Student: An arginine juts from a helix beside an exposed isoleucine, putting a positive charge next to a greasy patch on our target, a DUF559 domain-containing protein from Marinobacter sp.

The target sequence is: MRLSNADVDKLLSENKLNPSIARQIKQAQTVGKEHSKKVIKKLPVPTESKGEATVRIALMQAFGDWFDGGEIVCEYIPFESRRYRADFALPRYRIYIEVDGWSHHGAHLDAHHSDRERGLFFSQHDWLPFRVSHKQATQSPSMLTDALAGALQLRTPLDRESLKIEKLKNPETTYTRPCPVV

The starting minibinder is: QRIPKAEARRILYRPASEALQAVLEALDDDDDDDDDDDDDDDEEELEELLEDIFRLYFYIDQKLDKGGTFSLEEVQDYAELFQVIQDSARRRRQ

Predicted structure:
């Protein structure tokens, strides 16, 4: 049974309901999706693809943001000797994740490396790829996070204290990398 | 009372993920049941819900990255917006 607008008004008159919440309940019951659209449409347009955004939200929920004590870094450049950038990574496990199977994040850097050469370099350094298509990312993000959870059971993690990771900005994007030694 | 950055993200990641899952499930049902493809309005509306999730999530994430904070009331308000999106997606499965 949903609360009617009269029920909401009664709870308000009895001081049993926060007025801000009461407004939202009434709006949801009367024009909820129109109210939500108006509030949300005032927000900035996202710059991330839908596939990447879906994966990011799922990864953050499942494993947490590195900078909040979790495992996930975004736009990660693991190597000083190569400017390869992964969409997401779990650095303690040497796992990287790519949406659409392309390495186009660094388009402004334009490394010109073939995707095959990049993949071999990651493999050479014991990095495990998880590649998902845009369709897979939007249809079943839990399939990715479940597979990652399984992979984590099979790999020996590095000590967190052995990894210093910084978040950096350039004019086009934010990225992460291991902090340089001394 | 301001909520610490890590706590605000933890509280909001769940409702964001649940809203996202509800929209994605509704989109998947449309793809499987394609007997008559005159429901472009339903798919377009679901895609708008998906964009709304990303707008809200990006705003929250960017504000916290710039050192902004949220009160408990603000965190609850954002969680309720994600809930409204989730409910809208579930009504479309009906």
């Amino acid at each position: 049974m949903r609360l009617s607008n009269a029920d909401v008004d009664k709870l308000l008159s009895e001081n049993k309901l926060n007025p801000s919440i009461a407004r939202q309940i009434k709006q949801a019951q009367t024009v909820g999706k129109e109210h939500s659209k108006k509030v949300i449409k005032k927000l900035p347009v996202p710059t991330e693809s839908k596939g990447e955004a879906t994966v990011r939200i799922a990864l953050m929920q499942a494993f947490g943001d590195w900078f909040d004590g979790g495992e996930i870094v975004c736009e990660y450049i693991p190597f000083e000797s190569r400017r390869y950038r992964a969409d997401f990574a779990l650095p303690r496990y040497r796992i990287y994740i790519e949406v659409d199977g392309w390495s186009h994040h660094g388009a402004h850097l334009d490394a010109h490396h073939s995707d095959r050469e990049r993949g071999l370099f990651f493999s050479q350094h014991d990095w495990l790829p998880f590649r998902v298509s845009h369709k897979q990312a939007t249809q079943s993000p839990s399939m990715l996070t479940d597979a990652l959870a399984g992979a984590l059971q099979l790999r020996t993690p590095l000590d967190r204290e052995s990894l210093k990771i910084e978040k950096l900005k350039n004019p086009e994007t934010t990225y992460t990398r291991p902090c340089p030694v001394v | 009372q301001r909520i610490p950055k890590a706590e605000a993200r933890r509280i909001l990641y769940r409702p964001a993920s649940e809203a996202l899952q509800a929209v994605l499930e509704a989109l998947d049902d449309d793809d499987d049941d394609d007997d008559d493809d005159d429901d472009d309005d339903d798919e377009e509306e679901l895609e708008e819900l998906l964009e709304d999730i990303f707008r809200l999530y990006f705003y929250i994430d960017q504000k916290l990255d710039k050192g902004g904070t949220f009160s408990l009331e603000e965190v609850q308000d954002y969680a309720e917006l994600f809930q409204v999106i989730q409910d809208s997606a579930r009504r479309r499965r009906q």

Tutor: Every structure and binding outcome here is computed rather than measured. The starting design, our first incumbent, has no reliably predicted position on the target.

Student: In round one, does R14K+E47W improve complementarity at the interface?

Tutor: No, predicted binding worsens. The binder keeps a positive charge at 14 in helix 1 and trades an acid for a bulky ring at 47 in helix 2. Neither design docks convincingly, so contacts cannot explain the decline.

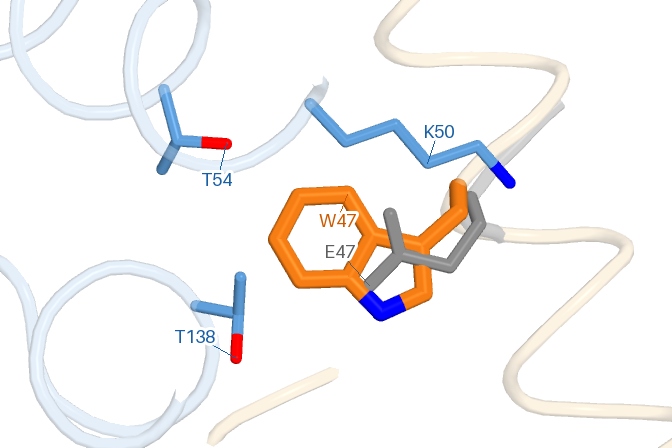
E47W near target Lys50, Thr54 and Thr138, with the old side chain gray, the new one orange and target residues blue. Here and below, any dashes link polar atoms that lie close in one sampled model; the text follows the consensus of the predictions, so the two can differ.

Student: Would S17I+E73Q+I85V make a stronger or weaker binder?

Tutor: Weaker, by prediction. Helix 1 gains hydrophobic bulk at 17, while helix 3 loses a charge and a methyl group. There is still no dependable pose to interpret.

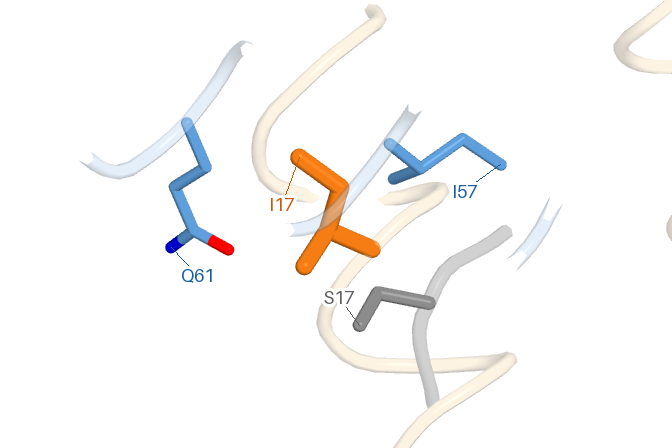
S17I beside target Ile57 and Gln61.

Student: Does the E47I+D61N+E80Y variant hold on more tightly?

Tutor: Seemingly not; its modelled grip loosens. Removing these acids from helices 2 and 3 leaves the binder without a settled placement, and the cause is unclear.

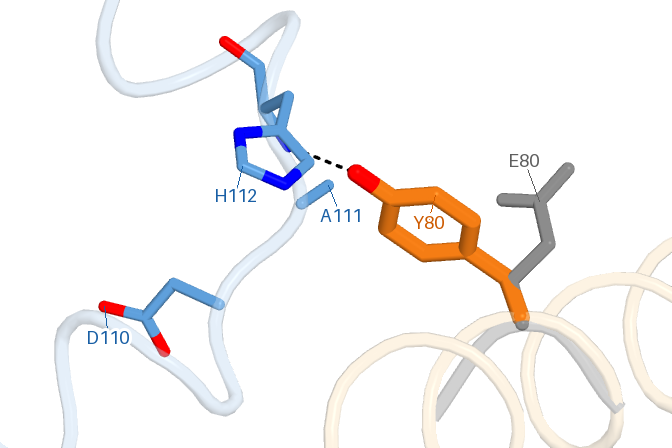
E80Y with target Asp110, Ala111 and His112.

Student: Up, down, or flat: binding after S17G+S88D?

Tutor: Up, in the prediction, and this becomes the incumbent. A credible pose appears, with binder Asp88 in helix 3 forming a salt bridge to target Lys37, and binder Gly17 grazing target Ile57 and Gln61. Glycine may let helix 1 approach where serine or isoleucine would crowd it, but the new acid could matter as much.

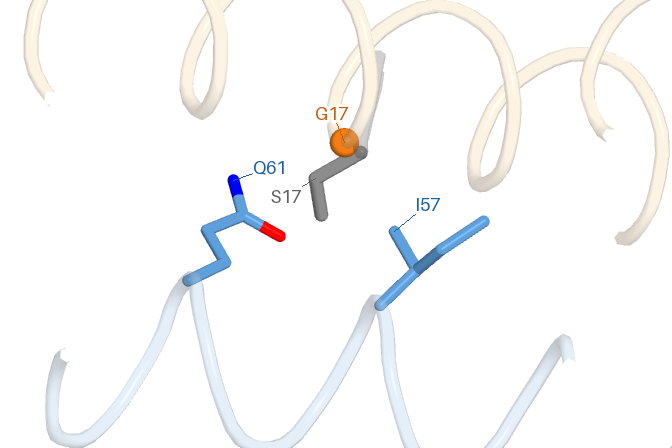
S17G beside target Ile57 and Gln61.

Student: Is R9G+F54Y something I'd regret ordering?

Tutor: Probably; predicted binding gets worse. In the incumbent, binder Arg9 pairs with target Asp65 and Asp68, and binder Phe54 rests against target Pro46, Lys50, Ala53 and Ile57. The variant no longer docks reliably. Lost charge pairing or a hydroxyl in a largely nonpolar spot could be responsible.

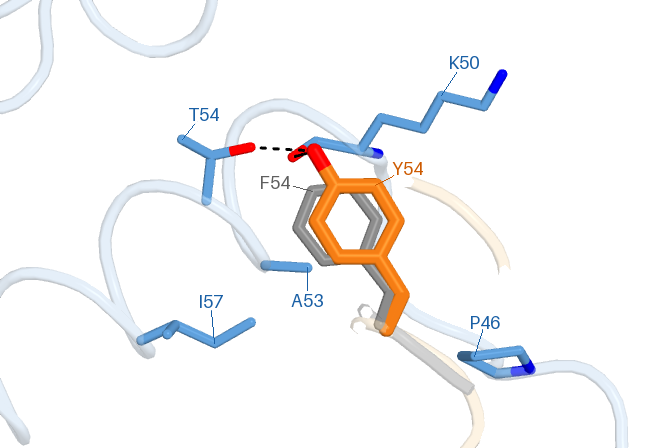
F54Y among target Pro46, Lys50, Ala53 and Ile57.

Student: Is E51F+R55V expected to keep, gain or lose binding?

Tutor: Likely to lose a great deal, and the pose becomes uncertain. Binder Glu51 only brushes target Val45, but binder Arg55 lies along target Ile40, Leu43 and Val45 and hydrogen-bonds to the Leu43 backbone. Valine's side chain has neither that reach nor a donor, though the added phenylalanine may also hurt.

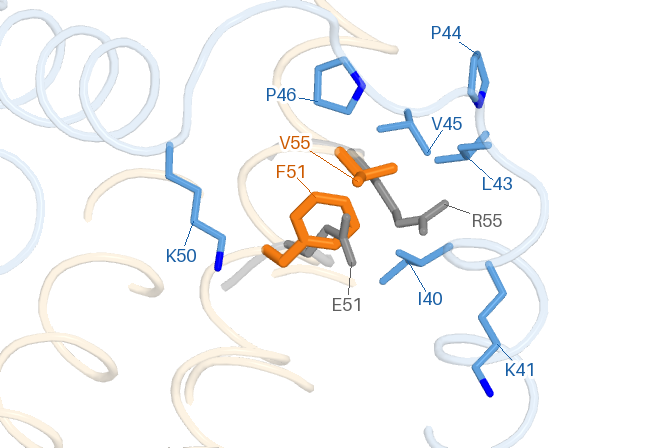
R55V and E51F near target Ile40, Leu43 and Val45.

Student: Does Y57F+V84N improve the fit?

Tutor: Yes, computed binding improves, and both substitutions carry forward. Binder Phe57 sits against target Arg56 and Ile57 like the tyrosine, minus the hydroxyl. Binder position 84 leaves target Lys37 and, as asparagine, skims target Met1. Elsewhere, binder Ile3 meets target Ile21, and binder Glu7 reaches target Leu17 and the Asn18 backbone. Neither substitution can take sole credit.

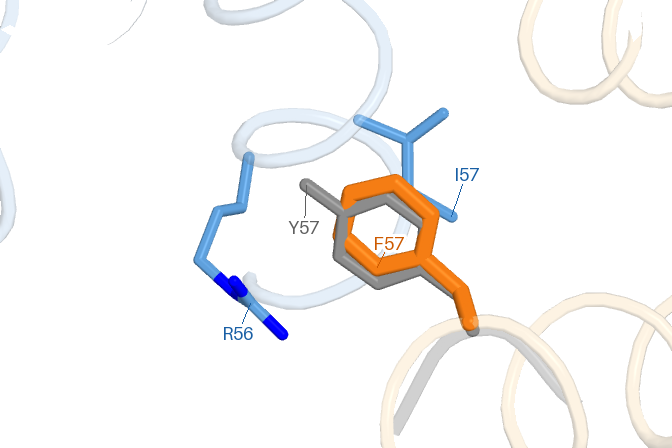
Y57F beside target Arg56 and Ile57.

Student: With R9E+R10M, would you call the binder stronger or weaker?

Tutor: Far weaker, as modelled, with no trustworthy pose. Binder Arg9 forms a salt bridge with target Asp68, which glutamate would presumably repel. Binder Arg10 leans on target Lys16 and hydrogen-bonds to its backbone, a bond methionine's side chain cannot donate.

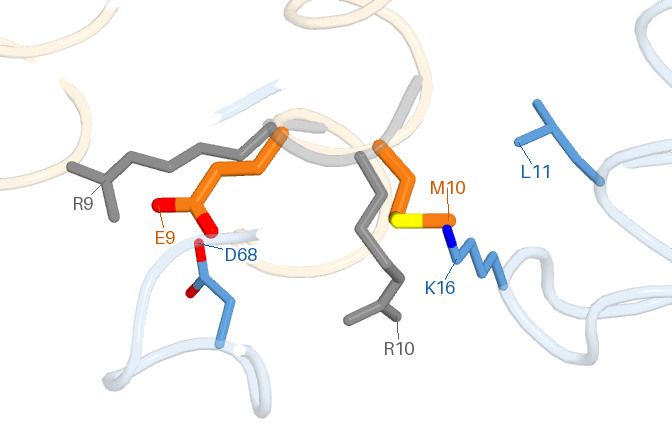
R9E and R10M with target Leu11, Lys16 and Asp68.

Student: Does E48F+E51L grip the target more tightly?

Tutor: Seemingly not; the predicted hold loosens. Binder Glu48 pairs with target Lys41, whereas phenylalanine finds no lasting partner. Binder position 51 merely trades a glancing touch on target Val45 for one on Pro46, and binder Arg55 loses its bond to the target Leu43 backbone. The hydrophobic residues apparently earn too little packing to replace those polar contacts.

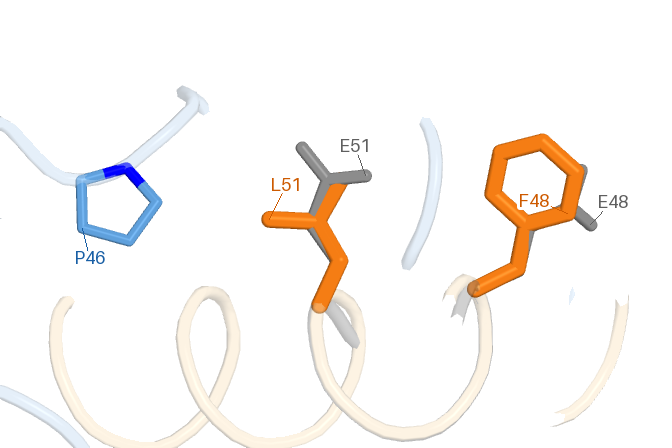
E48F and E51L near target Pro46.

Student: After D65R, is binding up, down, or flat?

Tutor: Down, by computation. Binder Asp65 in helix 2 forms a salt bridge with target Lys167; arginine instead puts a positive charge near target Arg56. The pose shifts, binder Ile3 and Glu7 lose their contacts, and binder Arg92 approaches the like-charged target Lys33. This lone substitution suggests that the basic patch prefers an acid.

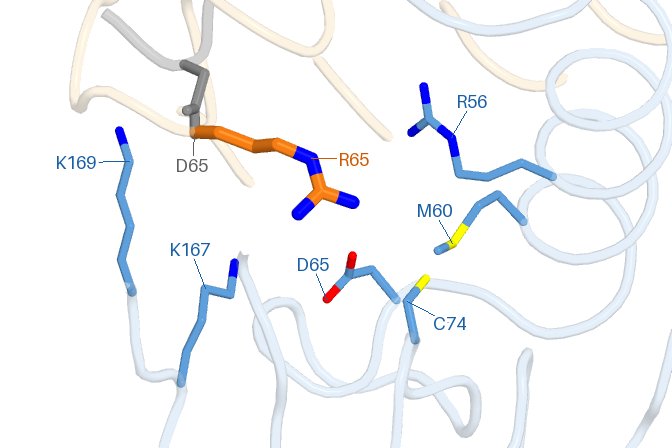
D65R with target Arg56, Met60 and Lys167.

Student: Would I regret ordering I3K+L24T+D77W?

Tutor: Probably; predicted binding gets much worse, and no clear pose survives. In the incumbent, binder Ile3 contacts target Ile21, binder Leu24 contacts target Thr138 and Pro141, and binder Asp77 pairs with target Arg2 while touching Lys33. The round makes hydrophobic positions polar and replaces an acid with a large ring, so blame cannot be apportioned.

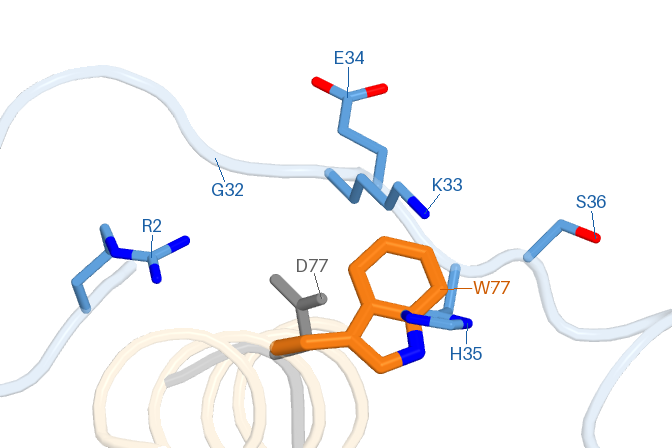
D77W near target Arg2 and Lys33.

Student: Should I expect F54I to keep, gain or lose binding?

Tutor: It is predicted to gain, and becomes the incumbent. Binder Phe54 touches target Lys50, Ala53, Thr54 and Ile57; isoleucine touches Pro46, Lys50 and Ala53. A compact aliphatic group may fit here better than an aromatic ring. Contacts alone don't explain the gain, since binder Glu7 also stops packing against target Leu17, and binder Arg10 leaves target Lys16.

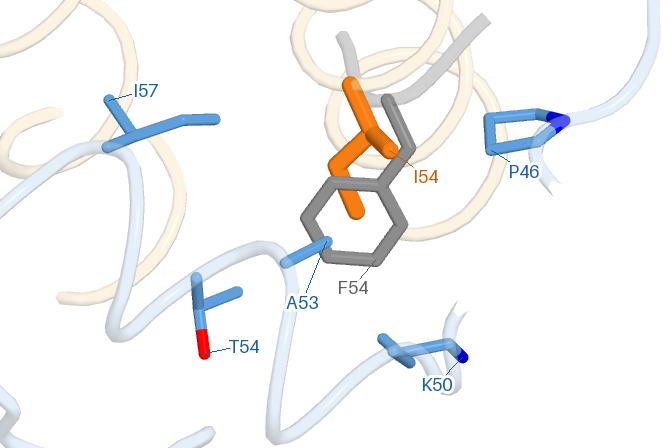
F54I among target Pro46, Lys50, Ala53, Thr54 and Ile57.

Student: Does F57E+E80S improve complementarity?

Tutor: No, predicted binding is about unchanged, so the incumbent stays. Binder Phe57 covers target Arg56, Ile57 and Met60. Glutamate keeps the Ile57 contact and pairs with Arg56, but binder Asp61 loses its own bridge to that arginine. Serine at binder position 80 gives up a bridge to target Arg2, while binder Arg10 and Tyr13 gain bonds to target Asp68 and binder Leu20 meets target Ala58. Gains and losses plausibly cancel.

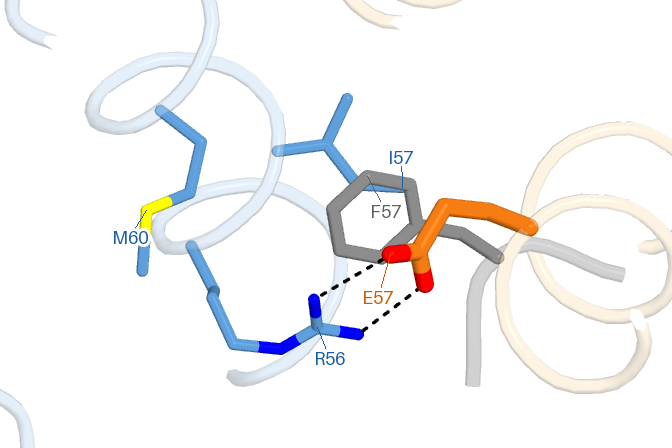
F57E beside target Arg56, Ile57 and Met60.

Student: If Q21Y were made, would the binder be stronger or weaker?

Tutor: Stronger, in the model, and it is kept. Binder Gln21 in helix 1 has no consistent partner, whereas tyrosine lies against target Ser142, perhaps filling a gap. Binder Arg10 and Tyr13 also gain hydrogen bonds to target Asp68, although binder Arg55 stops packing against target Leu43.

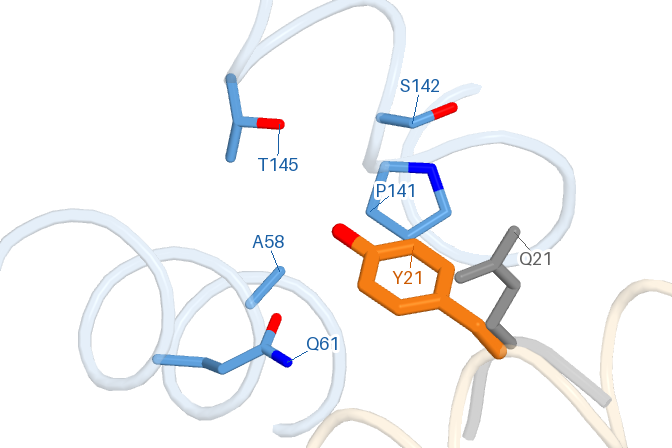
Q21Y near target Pro141, Ser142 and Thr145.

Student: Does the E18D+F58Y+T69S variant hold on more tightly?

Tutor: Seemingly yes, by prediction, making it the incumbent. Binder Glu18 scarcely meets target Gln61, but the shorter aspartate hydrogen-bonds to it. Binder Tyr58 keeps phenylalanine's contact with target Pro46, and binder loop position 69 remains without a steady contact. As the pose shifts, the binder's Arg14 backbone bonds to target Gln61 and binder Glu48 pairs with target Lys37, while binder Asp52 loses its bridge to target Lys41. The substitutions' separate shares are unknown.

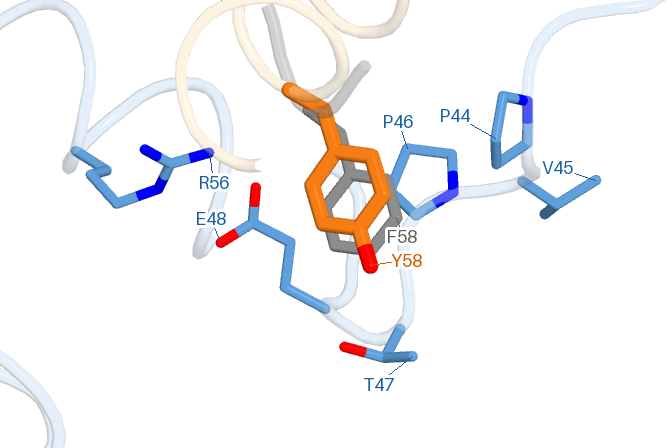
F58Y near target Val45, Pro46 and Thr47.

Student: Up, down, or flat for D18H?

Tutor: Down, as computed, so binder Asp18 stays. Histidine loses the hydrogen bond to target Gln61 and finds no stable replacement. The pose moves, also costing the bonds from the binder's Arg14 backbone to target Gln61 and from binder Tyr13 to target Asp68, despite some new contacts elsewhere. Aspartate may help keep helix 1 in register.

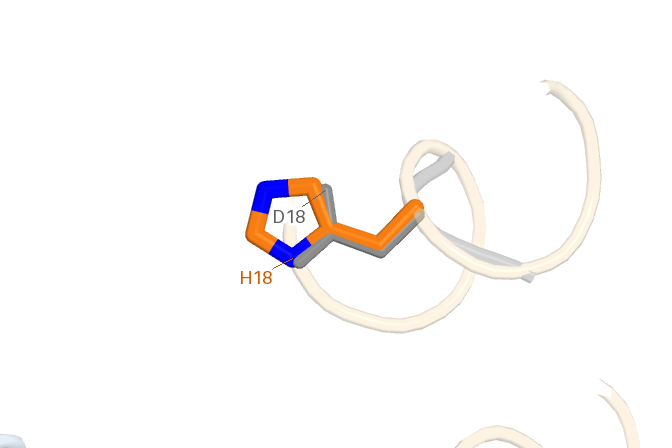
D18H, with no target residue close enough to be drawn.

Student: Which design comes out best overall?

Tutor: The one carrying S17G+E18D+Q21Y+F54I+Y57F+F58Y+T69S+V84N+S88D, which has a confidently modelled interface and is predicted to bind far better than the start.

Its sequence is: QRIPKAEARRILYRPAGDALYAVLEALDDDDDDDDDDDDDDDEEELEELLEDIIRLFYYIDQKLDKGGSFSLEEVQDYAELFQNIQDDARRRRQ

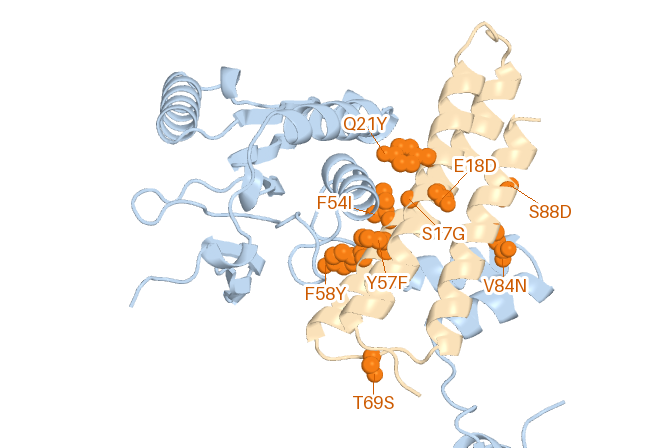
The whole final complex, with the target pale blue, the binder pale orange and side chains that differ from the start as orange spheres.

Student: What does this target want from a binder?

Tutor: The predictions favor a nonpolar centre edged by matched charges. On helix 2, compact binder Ile54 meets target Ala53, binder Phe57 covers target Arg56, Ile57 and Met60, and binder Tyr58 rests on target Pro46. Glutamate at 57 is tolerated, at least alongside E80S. Binder Arg55 supplies a long donor for the target backbone at Lys41 and Leu43.

On helix 1, they favor binder Tyr21 and Leu24 around target Pro141, a short acid at 18 for target Gln61, and binder Arg9, Arg10 and Tyr13 around target Asp68. A tiny residue at 17 may help, though it is never tested alone.

Acids suit the target's basic rim: binder Glu48, Asp61 and Asp65 face target Lys37, Arg56 and Lys167 respectively, while helix 3 offers Asp77 and Glu80 to target Lys26. The predictions argue most directly against arginine at binder position 65 and histidine at 18. The largest predicted losses come from combined substitutions that remove the binder's Arg9 and Arg10, its Glu51 and Arg55, or its Ile3, Leu24 and Asp77.